Side-chain replacements in a minibinder against a putative Se/S carrier protein

The binder covered a patch of the Eubacteriales putative Se/S carrier protein-like domain-containing protein formed by one helix, neighboring strands and adjoining loops. All structures and binding effects described here were computed, and none was measured.

Target sequence: MIYLSFYTTTHSMQGEAEAKKRGVNAALCPTPRRIGGSCSLSLRFDGPDAESAGRAFFDSMTVPCTLYRMEGEEPERLAHRDA

Starting binder, 68 residues: MPDYELAAIVEGYARDPERSLARIRRMLRENPDWEDSVEELLRRARYFGDFRMVEAVEAFREVARRLA

Folding the sequences together gives this model.
């Protein structure tokens, strides 16, 4: 499971809007509990290309965000951008 | 109005109420349907269980009603 987390609800909703505009297979969802320190909403990327789509989406964002891979309940941080 | 634009105003008001009043007055003037947008944002925040955002939207709505 691939997640992109943000620091604010505003940024998460901006991400949803951009994903929809681009036709990216992503949706808003509650942030998994093991992914701490971010807002309650994240983008989840679905499908066989989820990781590559998530990476490309992360690279195109200009706001603070963190890309995670979740295997079971263990988050692995794939990429991170601060303010 | 896009929901993320309203969310930005709501979160800005929560952080710095005094500096937000001019932006709120402009939003009210430019968006006569602002109450519908606020209710939709509130509905989405409740749906996702984003309780901080629910509280922020409710506080914002009270102020916006007073300024309208």
């Amino acid at each position: 499971m691939i997640y992109l987390s943000f620091y604010t609800t505003t940024h998460s909703m901006q991400g949803e809007a951009e994903a929809k505009k681009r036709g990216v297979n992503a949706a808003l969802c509650p942030t998994p509990r093991r992914i701490g320190g971010s807002c309650s909403l994240s983008l989840r990327f679905d499908g066989p290309d989820a990781e590559s789509a998530g990476r490309a989406f992360f690279d195109s964002m200009t706001v603070p965000c963190t890309l995670y891979r979740m295997e079971g309940e263990e988050p692995e941080r794939l990429a991170h951008r601060d303010a | 109005m896009p929901d993320y634009e309203l969310a930005a105003i709501v979160e800005g008001y929560a952080r710095d109420p005094e500096r937000s009043l001019a932006r709120i007055r402009r939003m009210l003037r430019e968006n006569p349907d602002w109450e519908d947008s606020v209710e939709e944002l509130l509905r989405r925040a409740r749906y996702f269980g984003d309780f901080r955002m629910v509280e922020a939207v409710e506080a914002f709505r009270e102020v916006a009603r007073r300024l309208a």

The binder's first helix lay against the target's Thr9, Thr10, Met13, Gln14 and Ala17. Its third helix, the following loop and its fourth helix together reached target Thr9, Met13, Glu16, Leu28, Ser40 and Leu41. Every replacement was made in the binder, and each candidate was built on and compared with the reference, the best design up to that point.

The first candidate combined p.Ala8His, p.Glu11His and p.Arg44Lys. In helix 1, Ala8 had touched and made a backbone hydrogen bond to target Thr10, while Glu11 had hydrogen-bonded to the backbone of target Thr9 and Thr10 and to the Thr10 side chain. Arg44, in helix 3, had formed a salt bridge with target Glu16. The combination likely disfavored complex formation strongly. No reliable binding geometry emerged, possibly because histidine could not reproduce the carboxylate's hydrogen bonds.

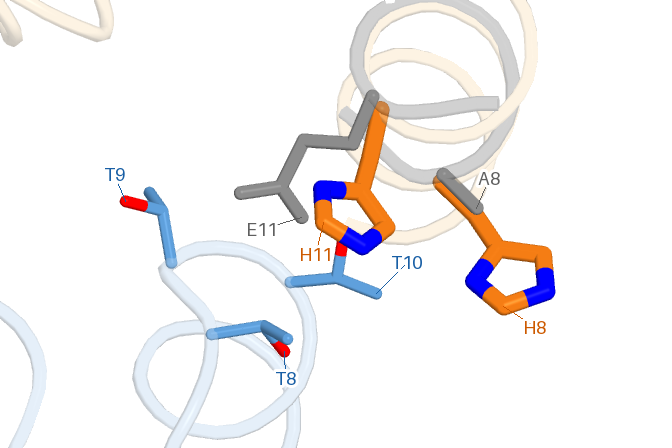
The p.Glu11His and p.Ala8His replacements overlaid on the reference pose near target Thr8, Thr9 and Thr10, with old side chains gray, new ones orange and target residues blue. Only one of the repeated predictions is pictured each time, with dashes for its possible hydrogen bonds; the text goes by what most predictions agree on, which may be fewer bonds.

The replacements p.Ala8Thr, p.Glu11Asp and p.Arg44Lys changed the same partners of target Thr9, Thr10 and Glu16. Predicted binding was much weaker, and the binder's placement was uncertain. Aspartate and lysine preserved the charges, suggesting that reach or shape mattered, although branching at position 8 could also have been responsible.

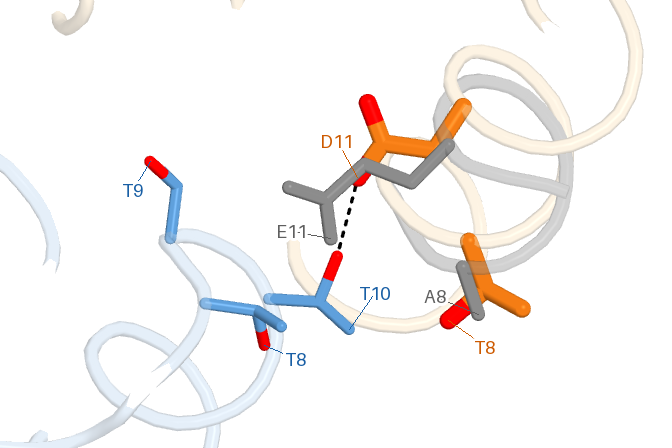
The p.Glu11Asp and p.Ala8Thr replacements near target Thr8, Thr9 and Thr10.

Another candidate joined p.Glu11Asp to p.Phe48Leu and p.Asp50His. Phe48, in helix 3, had rested on target Leu28 and Leu41, and loop residue Asp50 had hydrogen-bonded to target Thr9 and Ser40. This sequence was predicted to bind far more loosely. With three contact sites altered and no dependable model of the complex, the cause remained open.

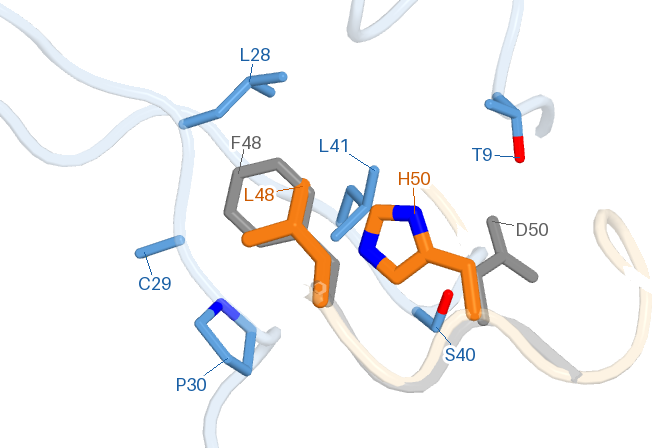
The p.Asp50His and p.Phe48Leu replacements overlaid on the reference pose near target Thr9, Leu28, Ser40 and Leu41.

The set p.Tyr4Leu, p.Ala8Gly and p.Phe48Trp altered two contacts with the target's helix and one with its strands; Tyr4, in helix 1, had lain across target Met13, Gln14 and Ala17. Our calculations indicated that the set strongly disfavored complex formation, and they gave no settled arrangement. Leucine may have covered too little surface, or tryptophan may have been too large.

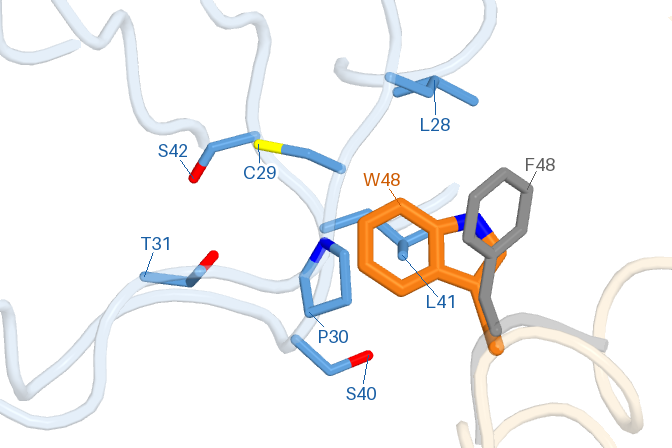
The p.Phe48Trp replacement overlaid on the reference pose near target Leu28, Cys29, Pro30 and Leu41.

With p.Ala8Tyr, p.Glu11Leu and p.Asp50Leu, larger or less polar residues replaced three that had bonded to target Thr9, Thr10 and Ser40. These likely hindered complex formation severely. The binder could not be placed reliably. Leucine side chains cannot hydrogen-bond, and tyrosine may have crowded target Thr10.

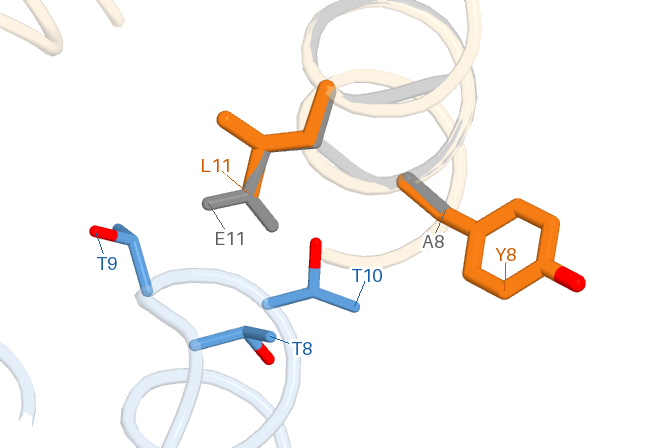
The p.Glu11Leu and p.Ala8Tyr replacements overlaid on the reference pose near target Thr8, Thr9 and Thr10.

The next candidate carried p.Arg19Gly, p.Ala45Leu and p.Asp50Met. Arg19 in helix 2 and Ala45 in helix 3 had made no lasting target contact, whereas Asp50 had bonded to target Thr9 and Ser40. Predicted binding was much stronger, and this candidate became the reference. Met50 lay against target Ser40 and Leu41, Leu45 grazed target Thr9 and Met13, and Gly19 made no persistent contact. Binder Asp3 also no longer sat close to the like-charged target Glu16. Added nonpolar contact and reduced repulsion may both have helped, but no replacement was tested alone.

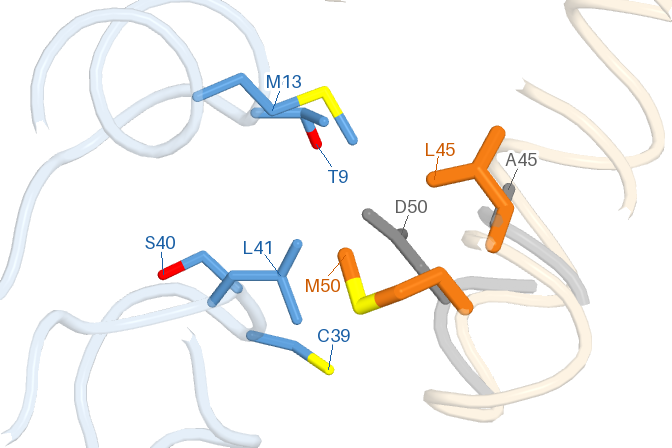
The p.Asp50Met and p.Ala45Leu replacements near target Thr9, Met13, Ser40 and Leu41.

On this background, p.Asp3Glu, p.Glu11Tyr and p.Phe48Leu were combined. Asp3, in helix 1, had brushed target Met13, Glu11 had retained its hydrogen bonds, and Phe48 had covered target Leu28, Cys29, Pro30 and Leu41. The sequence was expected to bind far more loosely, and its position on the target was unresolved. Losing either the glutamate or the broad phenyl ring could have accounted for this.

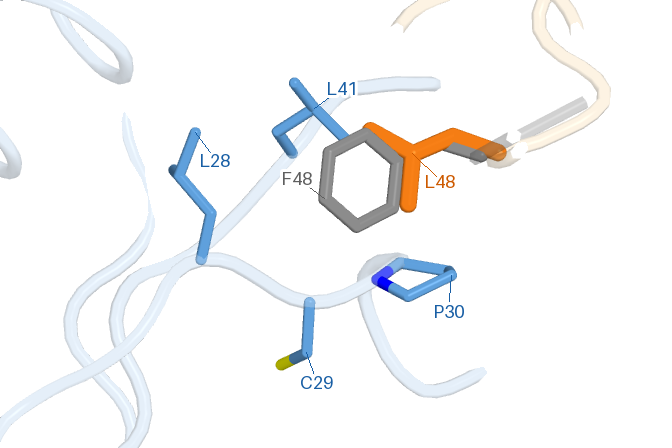
The p.Phe48Leu replacement overlaid on the reference pose near target Leu28, Cys29, Pro30 and Leu41.

The single replacement p.Asp33Gly affected a loop residue without steady contact with the target. Our calculations indicated that it was roughly neutral, and it was not retained. Glycine made no lasting contact either, consistent with a position outside the interface.

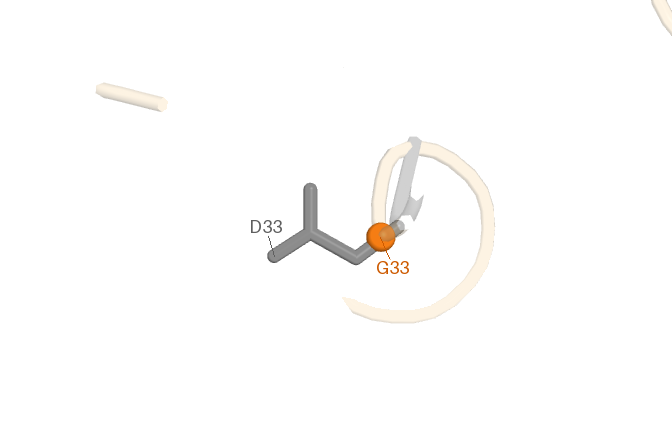
The p.Asp33Gly replacement, with no target residue close enough to be drawn.

In helix 3, p.Leu41Tyr changed a binder side chain that had nestled against target Met13. It likely disfavored complex formation strongly. No credible docking resulted, and the longer, rigid ring may not have fitted the space beside the methionine.

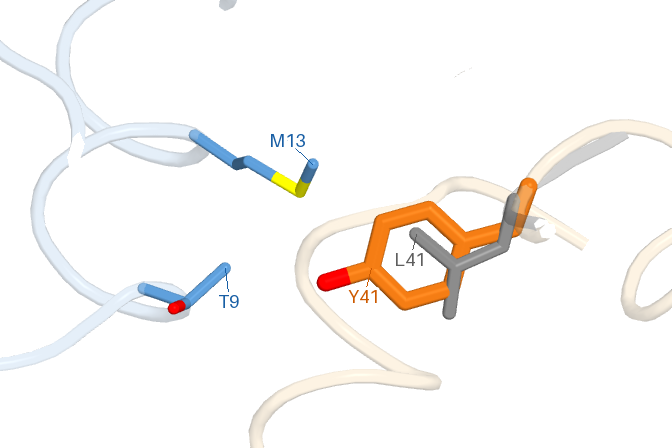
The p.Leu41Tyr replacement overlaid on the reference pose near target Thr9 and Met13.

The combination p.Asp3Pro, p.Ala8Ser and p.Leu45Glu altered the Ala8 contact with target Thr10 and the light contacts of Asp3 and Leu45 around target Met13. Computed binding was much weaker, with no well-defined complex. A charge beside the methionine may have been costly, although the proline and serine could not be excluded.

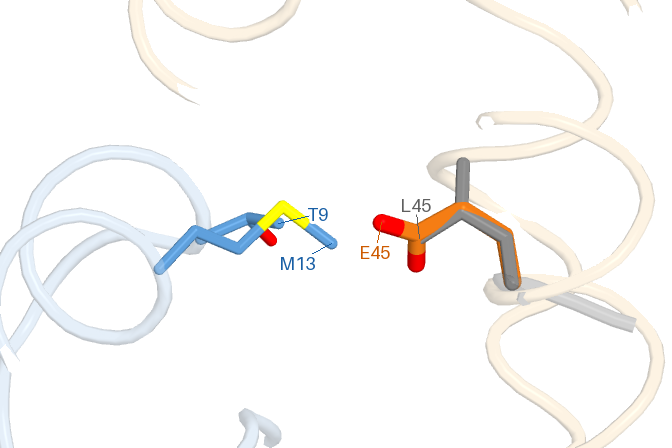
The p.Leu45Glu replacement overlaid on the reference pose near target Thr9 and Met13.

Alone, p.Ala8Gly removed the methyl group that had touched target Thr10. The sequence was predicted to bind about as tightly as the reference, which was kept. Gly8 lost the packing but preserved the backbone hydrogen bond. The methyl therefore seemed dispensable, which pointed to p.Tyr4Leu or p.Phe48Trp as the likelier cause of the earlier loss.

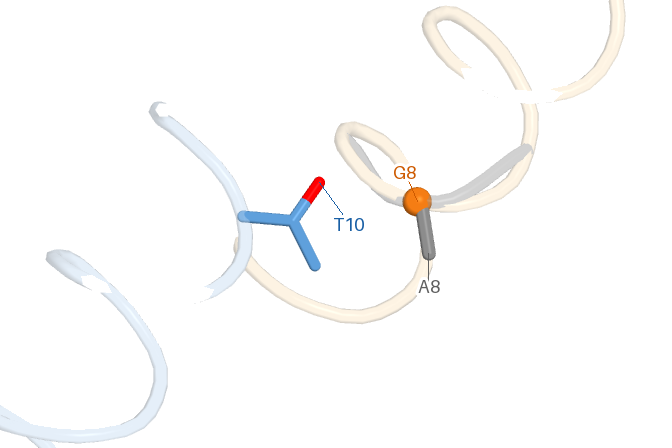
The p.Ala8Gly replacement beside target Thr10.

The replacement p.Leu45Phe enlarged a side chain that had only skimmed target Thr9 and Met13. Our calculations indicated that it strongly disfavored complex formation. Phe45 pressed on both residues, and binder Asp3 and Met50 gained packing on target Met13 and Thr9, respectively. However, Ala7 lost its backbone hydrogen bond to target Thr10, Ala8 lost its packing there, and Glu11 lost its bond to the target Thr9 backbone. Asp3 also approached target Glu16 again. The ring appeared to gain local contact by displacing helix 1.

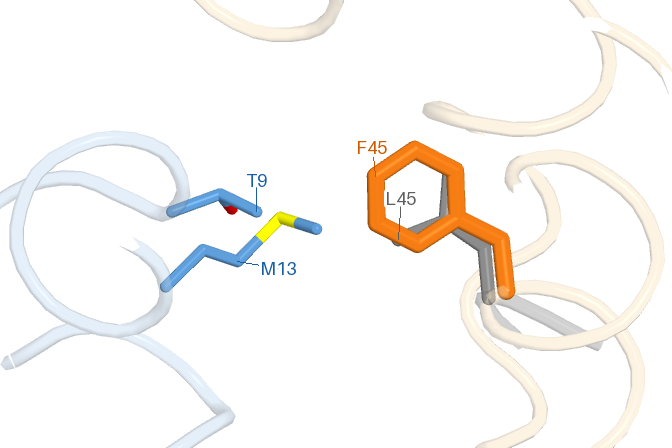
The p.Leu45Phe replacement beside target Thr9 and Met13.

With p.Glu11Thr, the residue hydrogen-bonded to target Thr9 and Thr10 was changed on its own. This likely impaired complex formation severely, and no trustworthy binding mode was found. Threonine was polar but probably too short, and it lacked a carboxylate to accept bonds from the backbone at the start of the target's helix.

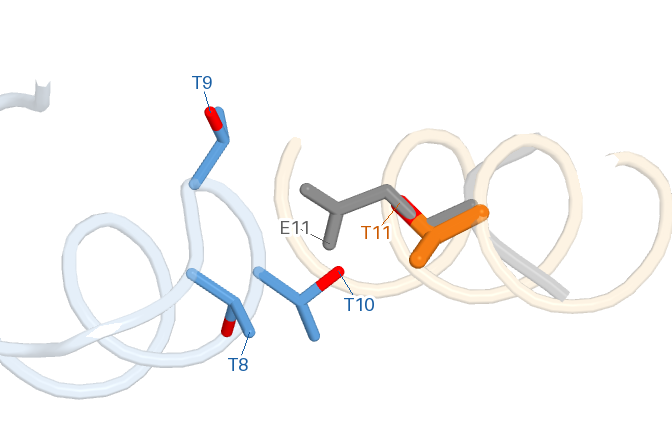
The p.Glu11Thr replacement overlaid on the reference pose near target Thr8, Thr9 and Thr10.

In helix 4, p.Met53Ile changed a residue that had rested against target Thr9. Modelled binding was much weaker. Ile53 hardly reached that threonine, and although Leu45 settled onto target Met13, Ala7 and Ala8 lost their backbone hydrogen bonds to target Thr10, and Ala8 its packing too. The longer, unbranched methionine may have helped keep helix 1 seated.

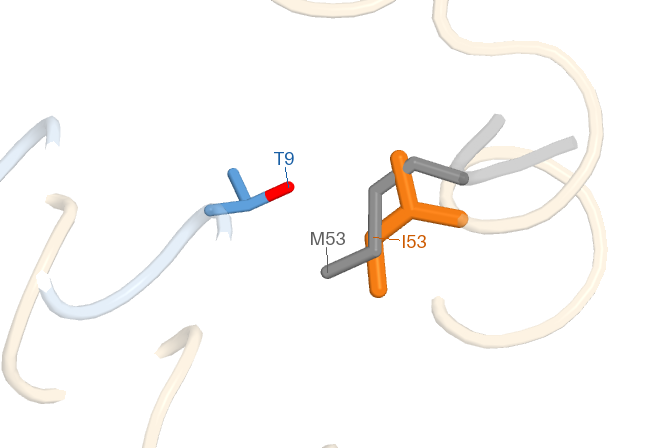
The p.Met53Ile replacement beside target Thr9.

The replacements p.Tyr4Phe, p.Leu41Ile and p.Leu45Met involved three residues surrounding target Met13. The sequence was predicted to bind far more loosely and could not be positioned with confidence. Each change was chemically mild, suggesting that precise shape, or perhaps the tyrosine hydroxyl, mattered here.

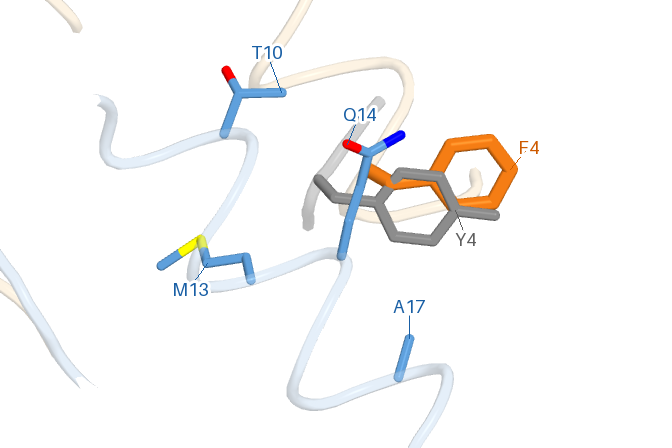
The p.Tyr4Phe replacement overlaid on the reference pose near target Met13, Gln14 and Ala17.

A further candidate contained p.Asp3His, p.Ala14Met and p.Gly19Lys. Of the old residues, only Asp3 had touched the target, lightly, at Met13. Our calculations indicated that the set strongly disfavored complex formation. His3 and Leu45 now leaned on target Met13, while binder Met14 and Lys19 made no steady contact. Met50 moved from target Ser40 toward Thr9, Phe48 lost target Pro30, and Met53 lost target Thr9. The binder appeared to have shifted, although the responsible replacement was unclear.

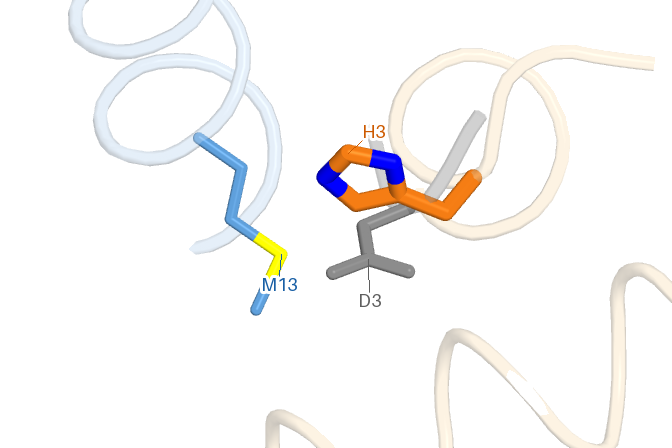
The p.Asp3His replacement beside target Met13.

The replacement p.Glu11Lys reversed the charge of the residue bonded to target Thr9 and Thr10. It likely disfavored complex formation strongly, and no convincing complex was modelled. Lysine had the length but could not accept hydrogen bonds from backbone amides. Together with the other variants here, this suggested a need for both a carboxylate and glutamate's reach.

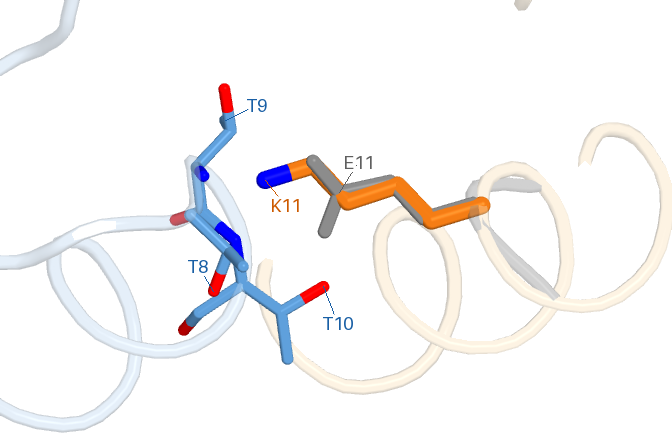
The p.Glu11Lys replacement overlaid on the reference pose near target Thr8, Thr9 and Thr10.

The set p.Tyr4His, p.Arg44Tyr and p.Met50Gln changed the ring on the target's helix, the partner of target Glu16, and the residue against target Ser40 and Leu41. Predicted binding was much weaker, and the binder's orientation was undetermined. Removing the salt bridge and making two packing residues more polar may each have contributed.

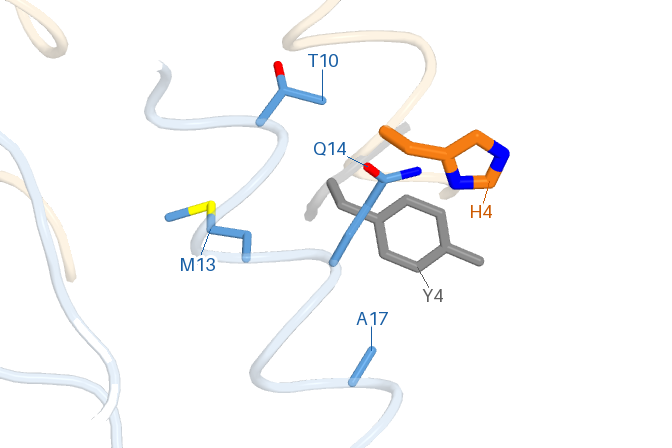
The p.Tyr4His replacement overlaid on the reference pose near target Met13, Gln14 and Ala17.

In helix 3, p.Glu40Arg reversed the charge of a residue with no persistent target contact. The sequence was predicted to bind more tightly and became the reference. Arg40 made no steady contact either, so direct interactions did not explain the gain.

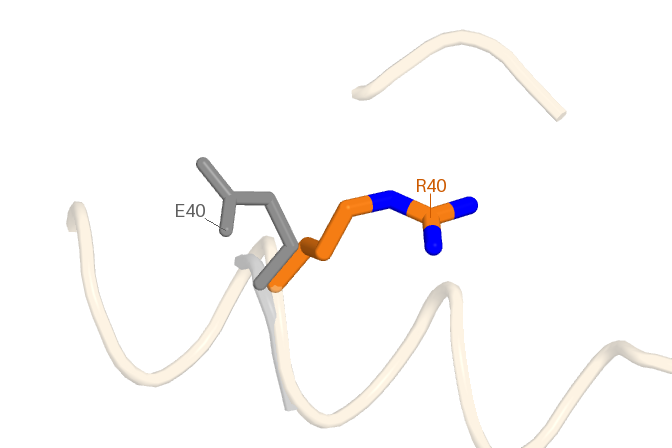
The p.Glu40Arg replacement, with no target residue close enough to be drawn.

The best design overall thus carried p.Arg19Gly, p.Glu40Arg, p.Ala45Leu and p.Asp50Met. It had a confidently modelled interface and was predicted to bind far better than the starting binder.

Final binder: MPDYELAAIVEGYARDPEGSLARIRRMLRENPDWEDSVERLLRRLRYFGMFRMVEAVEAFREVARRLA

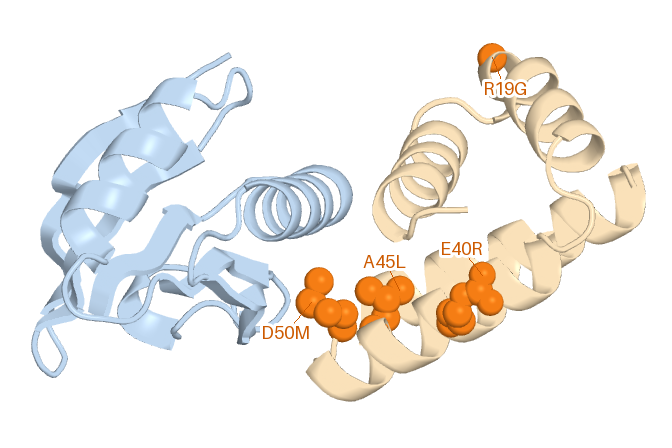
The final complex, with the target pale blue, the binder pale orange and side chains that differ from the start shown as orange spheres.

The predictions favored a binder anchored at target Thr9 and Thr10 by Glu11, with a small residue at position 8 and the backbone hydrogen bonds of positions 7 and 8 intact. They favored Tyr4 and binder Leu41 against target Met13, Met53 against target Thr9, and Arg44 paired with target Glu16. Beside the target's strands, they favored Phe48 over Leu28, Pro30 and Leu41, and Met50 against Cys39, Ser40 and Leu41. The support for Tyr4, Arg44, Phe48 and Met50, as for Gly19 and Leu45, came only from combined replacements, whereas Arg40 was favored on its own for reasons that remained unclear.

The predictions argued against replacing Glu11, placing aromatic rings at binder position 41 or 45, and substituting isoleucine for Met53. Extra packing around target Met13 was not favored when it came at the expense of the contacts with target Thr9 and Thr10.